Biochemist: The target is the PCI domain of COP9 signalosome complex subunit 4 from Emericella nidulans: RIQDARRRFLDASQEYFAVSLAAGVDESDRLQALAAAIRCAVLAPAGPQRSRTLATLYKDDRATSVEEFGILEKMFLDRLLTPEEVSAFAQRLAPHQLAQTADGTTVLDKAVVEHNLVAASKLYENIKTDALGAILGLQASGDLTAGEKAEAYAARMVEQGRLSGSIDQIDGIIYFESNTT

The starting design is a 94-residue minibinder: HKSMKELKKEIKFFKKLIKRWMKEIEEILEELDEEDRAIVAFTIGEAFDLIFSLLGKADKKGNPKVVEKLLKDIKILIKILKELIEEAKAAKSS

Folding the sequences together gives this model.
């Protein structure tokens, strides 16, 4: 019920998209604004609002002219992002955009895990949490295994209404409901 | 339309304004929790990068009509940056 602070990325994306359309701005600067809009949309929390923002950006004829088009297309189409694609996108970010939070992850790391979880939910009817942890590229740390981290992401997203499904904690299986109705 | 002398004064004004706002944002970022800090730095950093790019272009141009157009777009970005700064202040109080 508390709004995700990452929704600020959607607001910023909309503002930068508006700059990309501004008359009188040089085309290269308009494309830089378009790229900024895409970068912000990529970092936004998965959900209907981000899907609408990604659709708007994807449908813009100029999107194929920016380096960020590849990740935009994959996220719009709900495809899994490979580590190589994430790394290439990250290399275009400034150092302040890769700042780590207290758990040692970046905002990008969290956005990729959530996106790939949604993408996985469209490929599987169910999956073991350990297998999901491997697909998401999660690493065991502290007291948590990769599977336990995957379960935590899935549980939080189900609770938030961003993912349809249920978790069988006894057998360590996540059932995705996006393919049922 | 404005002379190059007037336009160069506008460029200097915006450069000083942006540097002052950078210091203000740094103070705000220090008071935010780590997740909000990362988000605000990311989104506001995009606006600063665009404004610095446009200011750099405006400094290099000798055509007053081209410089006026660049300054118009800088004003649009400054308005957006002000809105993002106000949102960051609101996050600090939550």
């Amino acid at each position: 019920r508390i709004q995700d602070a990452r929704r600020r990325f959607l607001d910023a994306s909309q503002e930068y998209f508006a700059v990309s359309l501004a008359a009188g701005v040089d085309e290269s600067d308009r494309l830089q604004a378009l790229a900024a809009a895409i970068r912000c949309a990529v970092l936004a929390p998965a959900g209907p609002q981000r899907s609408r923002t990604l659709a708007t950006l994807y449908k813009d004829d100029r999107a194929t002219s920016v380096e960020e088009f590849g990740i935009l297309e994959k996220m719009f189409l709900d495809r899994l992002l490979t580590p190589e694609e994430v790394s290439a996108f990250a290399q275009r970010l400034a150092p302040h955009q890769l700042a780590q939070t207290a758990d040692g992850t970046t905002v990008l790391d969290k956005a990729v895990v959530e996106h790939n979880l949604v993408a996985a939910s469209k490929l599987y009817e169910n999956i073991k949490t350990d297998a999901l942890g491997a697909i998401l590229g999660l690493q065991a740390s502290g007291d948590l295994t990769a599977g336990e981290k995957a379960e935590a992401y899935a549980a939080r997203m189900v609770e938030q209404g961003r993912l349809s499904g249920s978790i069988d904690q006894i057998d360590g299986i996540i059932y995705f409901e996006s393919n049922t109705t | 339309h404005k002379s190059m002398k007037e336009l160069k004064k506008e460029i200097k004004f915006f450069k000083k304004l942006i540097k002052r706002w950078m210091k203000e944002i740094e103070e705000i970022l220090e008071e935010l929790d780590e997740e909000d800090r990362a988000i605000v730095a990311f989104t506001i950093g995009e606006a600063f990068d665009l404004i610095f790019s446009l200011l750099g272009k405006a400094d290099k141009k000798g055509n007053p009509k081209v410089v006026e157009k660049l300054l118009k777009d800088i004003k649009i970005l400054i308005k957006i940056l002000k809105e993002l700064i106000e949102e960051a202040k609101a996050a600090k109080s939550s």

Where do they meet?

Structural biologist: The binder's second helix lies across a largely helical site, passing the target's Phe9, Tyr16, Arg39 and Asp29. Its third helix sits by the target's Glu15, Val19 and the loop around Val25. All structures and changes in binding here come from computation, not measurement.

Biochemist: What does the binder mutant E34K/E46V/L77I do?

Structural biologist: It is predicted to be very harmful. Glu46, in the second helix, forms a salt bridge with target Arg39, hydrogen-bonds to target Gln97 and rests against target Tyr16 and Ala36. A short, uncharged valine keeps only the tyrosine contact. Positions 34 and 77 keep their partners, so losing the glutamate is the likeliest cause.

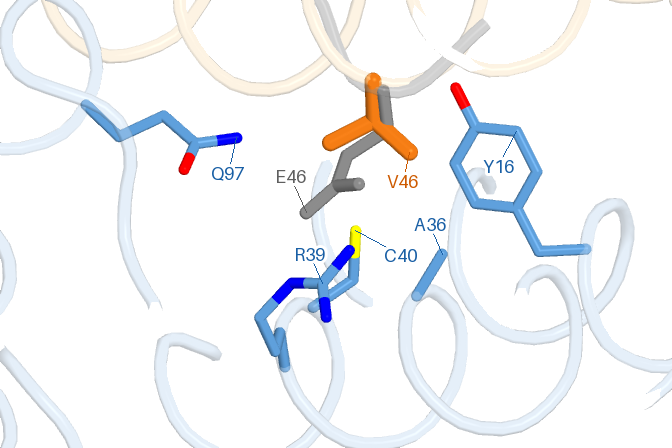
E46V beside target Tyr16, Arg39 and Gln97, with the old side chain gray, the new one orange and target residues blue. Throughout, dashed lines are the polar contacts of just the one model drawn; only those that persist from model to model count as bonds in the text.

Biochemist: And A38Y/T43V/L50I?

Structural biologist: That is predicted to destabilize the complex. Tyr38 reaches target Ala99, Val43 keeps threonine's contacts with target Phe9, Ala12 and Tyr16, and Ile50 has the same neighbors as leucine. The contacts leave the decline unexplained.

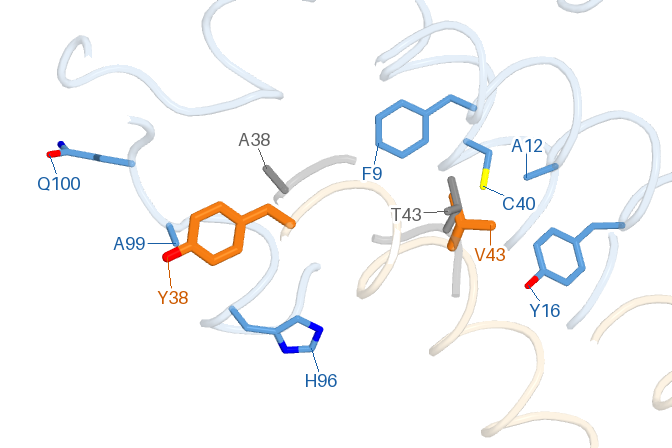
T43V and A38Y near target Phe9, Ala12, Tyr16 and Ala99.

Biochemist: What about F42M/I80M?

Structural biologist: The pair is predicted to be harmful. Binder Phe42 nestles among the target's Phe9, Arg39, Leu43, Leu93 and Gln97. Methionine misses the arginine, and binder Glu46 loses its hydrogen bond to target Gln97. Those losses may outweigh the third helix's gains, which include Met80 touching target Tyr16.

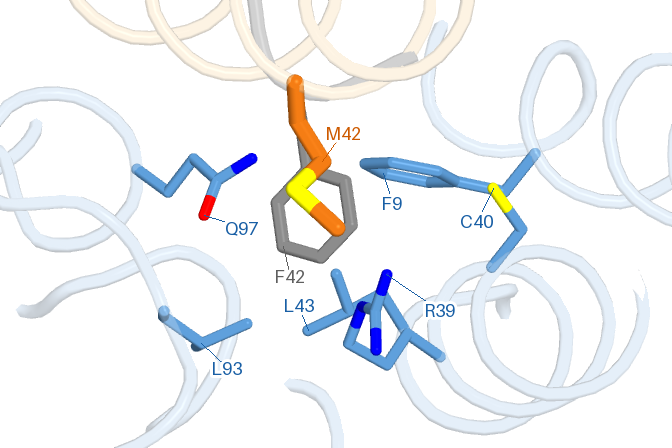
F42M among target Phe9, Arg39, Leu43, Leu93 and Gln97.

Biochemist: How does F42T/I44D/E46V fare?

Structural biologist: It is predicted to destabilize the complex severely. The binder cannot be placed reliably, so its new contacts are unknown. Plausibly, removing both the Phe42 ring and the Glu46 charge strips the center of the interface, while aspartate at 44 may disturb the binder's own packing.

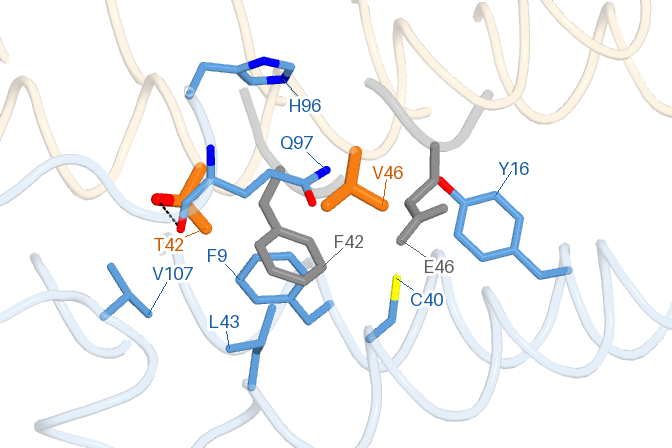
F42T and E46V with target Phe9, Tyr16, Leu43 and Gln97.

Biochemist: What happens with A38Q/L70G/I80R/L84Y?

Structural biologist: This mutant is predicted to be very harmful. Gln38 gains a hydrogen bond to the backbone of target Ala99, and Arg80 adds a salt bridge with target Glu15, although binder Glu46 slips off target Ala36. The cost may lie within the binder, since glycine at 70 could weaken the third helix.

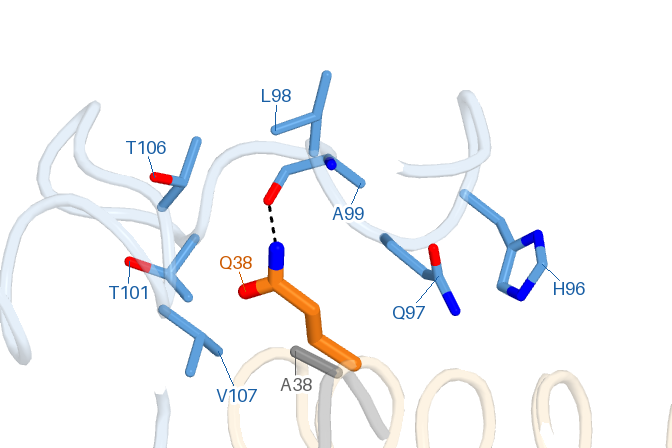
A38Q near target Ala99, Thr101 and Val107.

Biochemist: And E34D/A38R/I39T/A47S?

Structural biologist: Strong destabilization is predicted. Binder Ile39 lies against the target's Ala5, Arg6, Arg8 and Phe9, whereas the more polar threonine loses both arginines. Asp34 also loses target Ala102. New contacts from Arg38 around target Gln100, and a Ser47 hydrogen bond to target Tyr16, apparently cannot compensate.

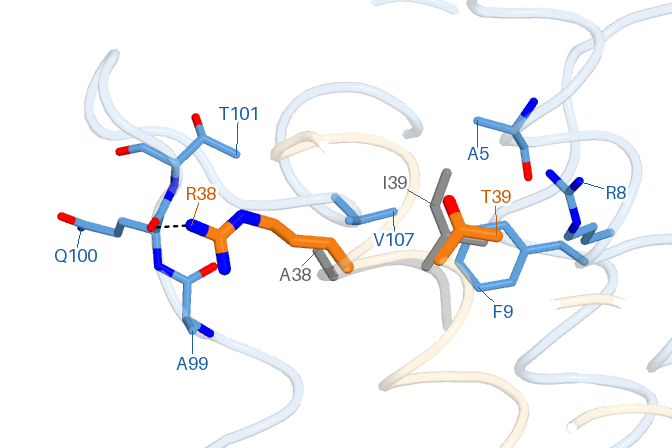
I39T and A38R with target Ala5, Phe9, Gln100 and Val107.

Biochemist: What does E34P/D73N do?

Structural biologist: It is predicted to be helpful, and both mutations are carried forward. Pro34 still rests on target Thr101 and Ala102, Asn73 stays on target Val25, and binder Lys69 now meets target Gly24. Proline may suit the start of the second helix, and both mutations remove negative charge near a target with several acidic residues, but neither is tested alone.

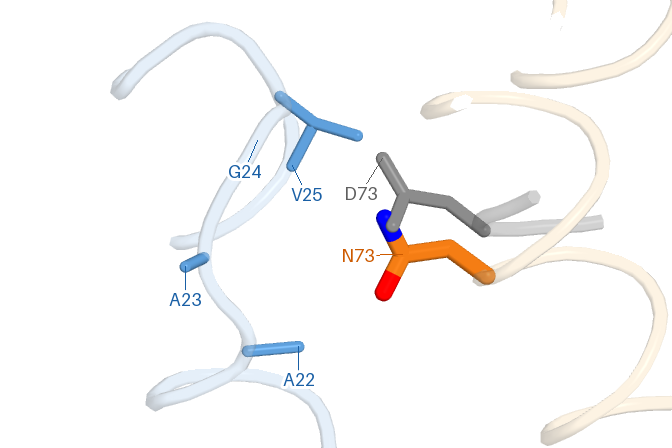
D73N beside the target loop from Ala22 to Val25.

Biochemist: On that background, what about S53Q/K57V/K69S/S94D?

Structural biologist: It is predicted to be very harmful, and no dependable arrangement of the complex emerges. In the best design so far, Ser53 hydrogen-bonds to target Gln32, while Lys57 bonds to target Ser28 and pairs with target Asp29. Valine can make neither of the lysine's polar interactions, which may account for much of the damage.

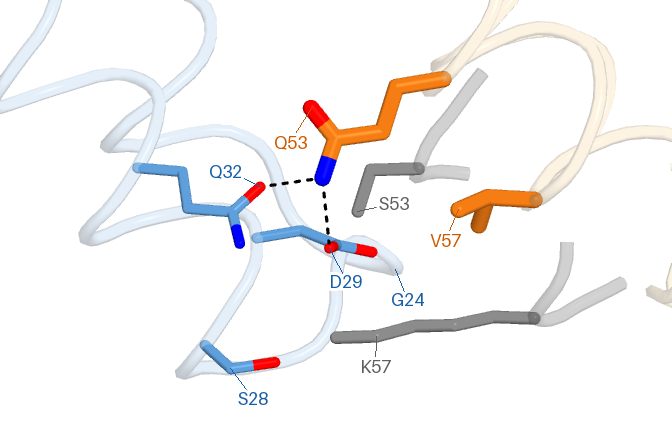
S53Q and K57V with target Ser28, Asp29 and Gln32.

Biochemist: And A41R/L70H?

Structural biologist: Together they are predicted to destabilize the complex. Arg41 leans on target His96, which alanine only grazed, but His70 gives up leucine's packing against target Val25, and binder Ser53 loses its hydrogen bond. That seems a poor exchange.

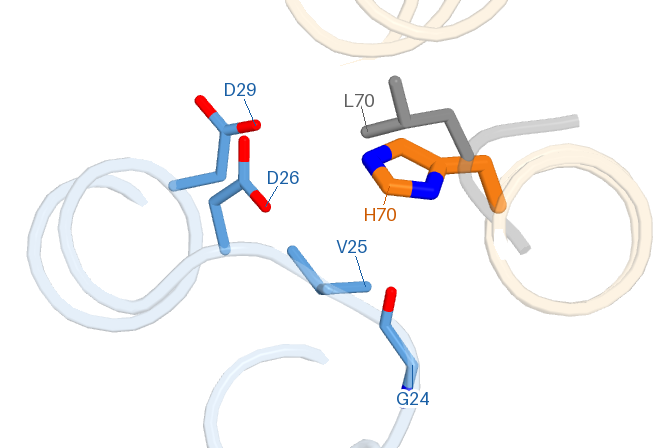
L70H near target Val25, Asp26 and Asp29.

Biochemist: How does D36E/I39V/L77V/E83K fare?

Structural biologist: It is predicted to stabilize the complex and becomes the best design so far. The longer Glu36 reaches target Arg8 for a salt bridge, and Lys83 turns a repulsion from target Glu15 into another. Binder Glu35 also pairs with target Arg6. Val39 keeps isoleucine's partners, while Val77 draws back from target Val19. Better charge matching probably explains the gain.

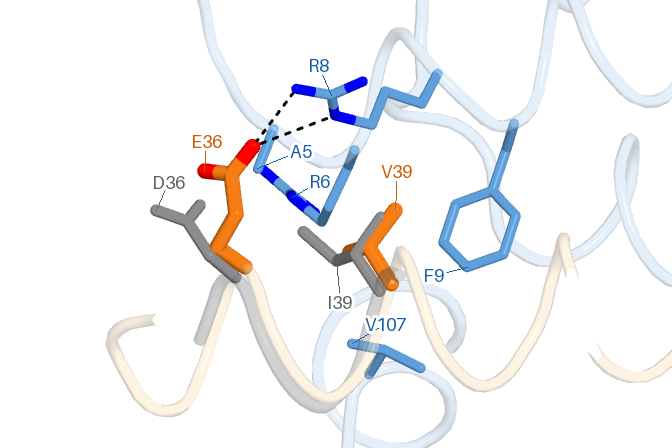
I39V and D36E beside target Ala5, Arg6, Arg8 and Phe9.

Biochemist: What about P34Y/A38Y/E46F/L50W?

Structural biologist: That set is predicted to be very harmful. Phe46 still covers target Tyr16 and Ala36 but forfeits the polar links to target Arg39 and Gln97. Trp50 leaves leucine's place against target Tyr16 and Gln32 for target Val19 and Asp29. Although both tyrosines add hydrogen bonds to the target backbone, the result again suggests that packing cannot replace Glu46's charge.

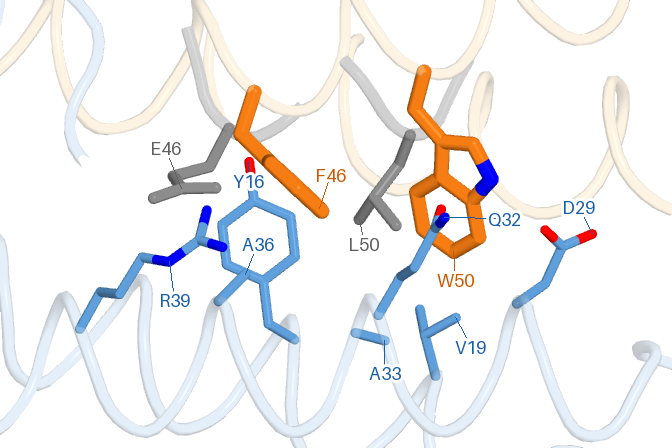
E46F and L50W with target Tyr16, Val19, Asp29 and Arg39.

Biochemist: And E36W/V40Q/F42Q?

Structural biologist: It is predicted to be harmless, but offers no gain and is not kept. Trp36 trades the salt bridge for packing against target Ala5 and Arg8, and position 40 stays marginal. Gln42 retains target Phe9, Leu43 and Gln97. Either the ring at 42 is dispensable here or the tryptophan offsets its loss.

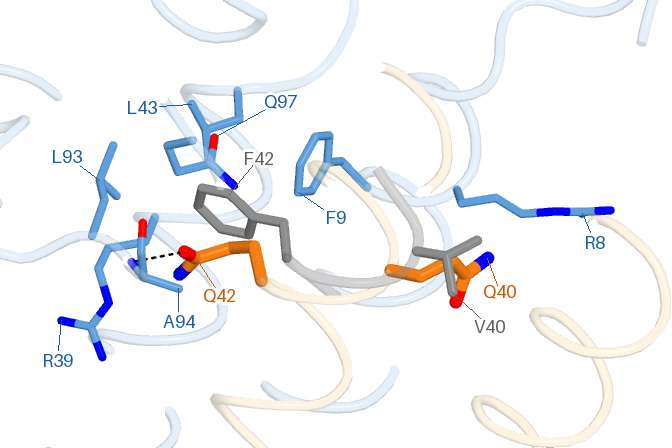
F42Q and V40Q near target Arg8, Phe9, Leu43 and Gln97.

Biochemist: What does D49T/E87D do?

Structural biologist: Predicted binding is essentially unchanged, so the design stays as it is. Before and after, position 49 only brushes target Gln32 and position 87 only brushes target Arg8, presumably leaving little to gain or lose.

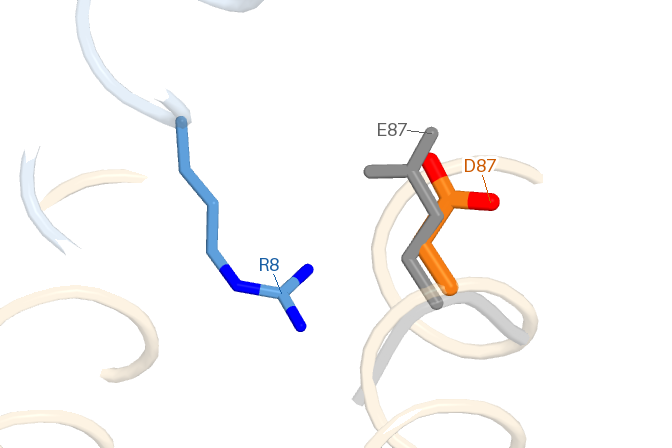
E87D near target Arg8.

Biochemist: How about E35Q/L50M/L70M?

Structural biologist: This one is predicted to be harmful. Gln35 replaces a repulsion from target Asp4 with a hydrogen bond, but sacrifices the salt bridge to target Arg6. Target Gln32 also loses both its packing with position 50 and its bond to binder Ser53. Position 70 remains peripheral, so the second helix is the likelier source.

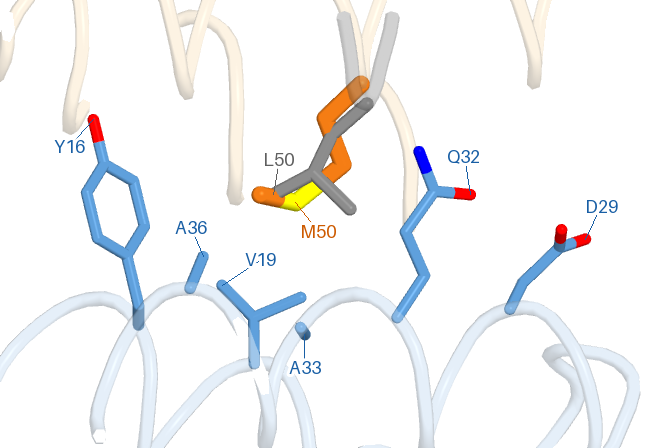
L50M among target Tyr16, Gln32 and Ala33.

Biochemist: And L54S/I80L/K92A?

Structural biologist: The combination is predicted to be helpful, and all three are kept. Where Leu54 pressed a hydrophobic side chain against target Asp29, serine offers a hydrogen bond, probably a better match. Leu80 stays on target Glu15 and exchanges target Val19 for Tyr16. Binder Lys72 takes over from Lys69 at the target loop, bonding to its Ala23 backbone. Position 92 makes no lasting contact either way.

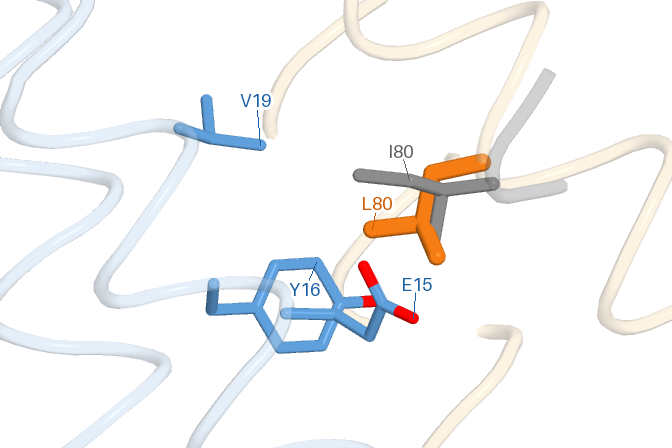
I80L beside target Glu15, Tyr16 and Val19.

Biochemist: What happens with S3T/K72A/L84M/E86R?

Structural biologist: It is predicted to be neutral and is not adopted. Ala72 loses the backbone bond and most of the packing against target Gly24 and Val25, suggesting that these contribute little. Met84 only skims the target, and positions 3 and 86 do not engage it.

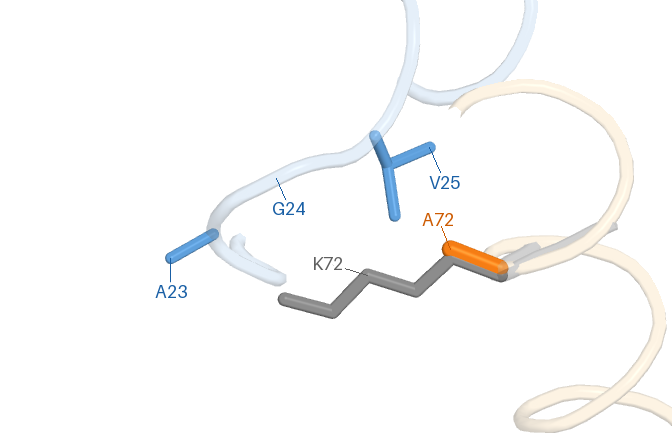
K72A beside target Ala23, Gly24 and Val25.

Biochemist: What about E36Q/V39W/T43M/S53L?

Structural biologist: It is predicted to destabilize the complex greatly. The salt bridges from binder positions 35 and 36 to target Arg6 and Arg8 disappear, as do the hydrogen bonds from 43 and 53 to target Tyr16 and Gln32. Trp39 shifts from target Ala5 and Arg8 toward Val107. Extra bulk at 39 and 43 may push this stretch of helix out of place.

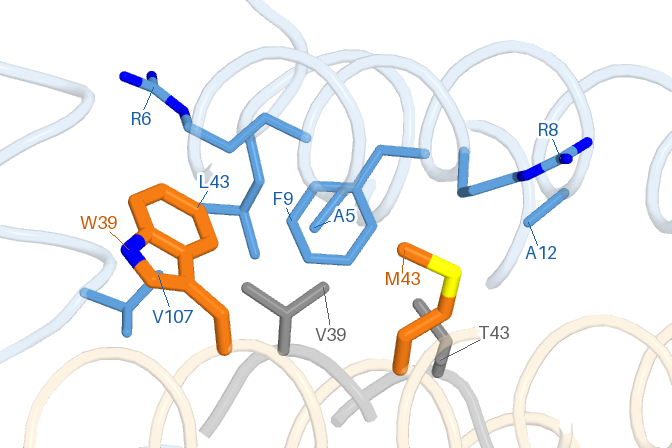
V39W and T43M with target Arg6, Arg8, Phe9, Ala12 and Val107.

Biochemist: And K57Y/V77L/K83R?

Structural biologist: That mutant is predicted to be very harmful. Tyr57 abandons lysine's links to target Ser28 and Asp29, and binder Ser53 and Lys72 lose their hydrogen bonds. Since Leu77 regains target Val19 and Arg83 preserves the bridge to target Glu15, suspicion falls on K57Y.

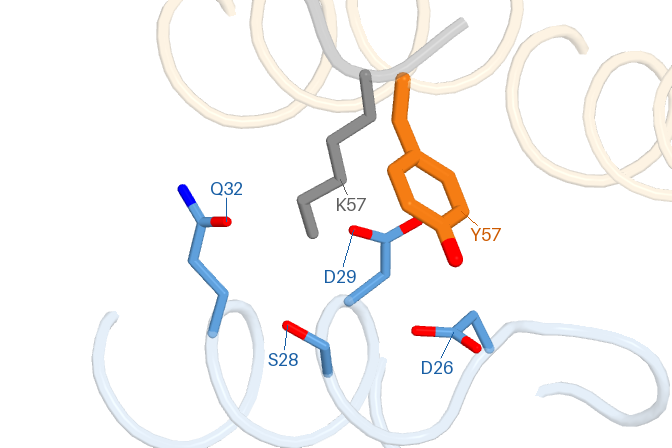
K57Y near target Asp26, Ser28, Asp29 and Gln32.

Biochemist: Which design is best overall?

Structural biologist: The one combining E34P/D73N, D36E/I39V/L77V/E83K and L54S/I80L/K92A. It is predicted to bind far better than the starting design, with a confidently modelled interface.

Its sequence is: HKSMKELKKEIKFFKKLIKRWMKEIEEILEELDPEERAVVAFTIGEAFDLIFSSLGKADKKGNPKVVEKLLKNIKIVIKLLKKLIEEAKAAASS

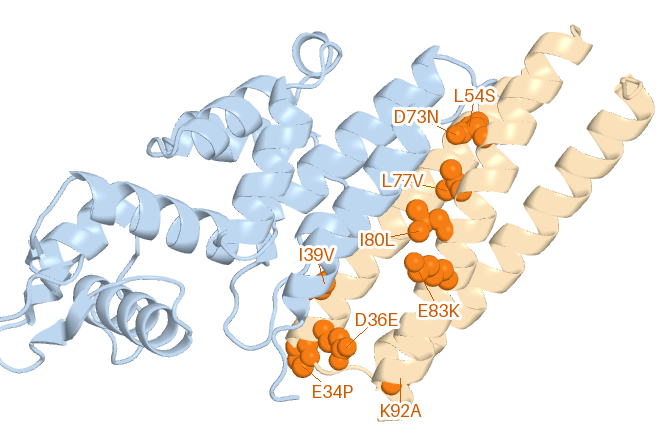
The final complex, with the target pale blue, the binder pale orange and side chains that differ from the start as orange spheres.

Biochemist: So what does this target want from a binder?

Structural biologist: The predictions favor a second helix with glutamate at 46 for target Arg39 and Gln97, and lysine at 57 for target Ser28 and Asp29. Every mutant replacing either fares far worse, though always alongside other mutations. Around the target's Phe9 and Tyr16, they favor valine or isoleucine at 39, threonine at 43, and leucine at 50 and 80. Phenylalanine fits at 42, although glutamine is tolerated in one combination.

Toward the edges they favor complementary polar groups: glutamates at 35 and 36 for target Arg6 and Arg8, serines at 53 and 54 for target Gln32 and Asp29, and lysine at 83 for target Glu15. They disfavor mutants with bulky residues at 39, 43 or 50, or glycine within the third helix. Enlarging position 38 adds contacts but never accompanies an improvement, so extra contacts are no reason to give up the polar pairings at 46 and 57.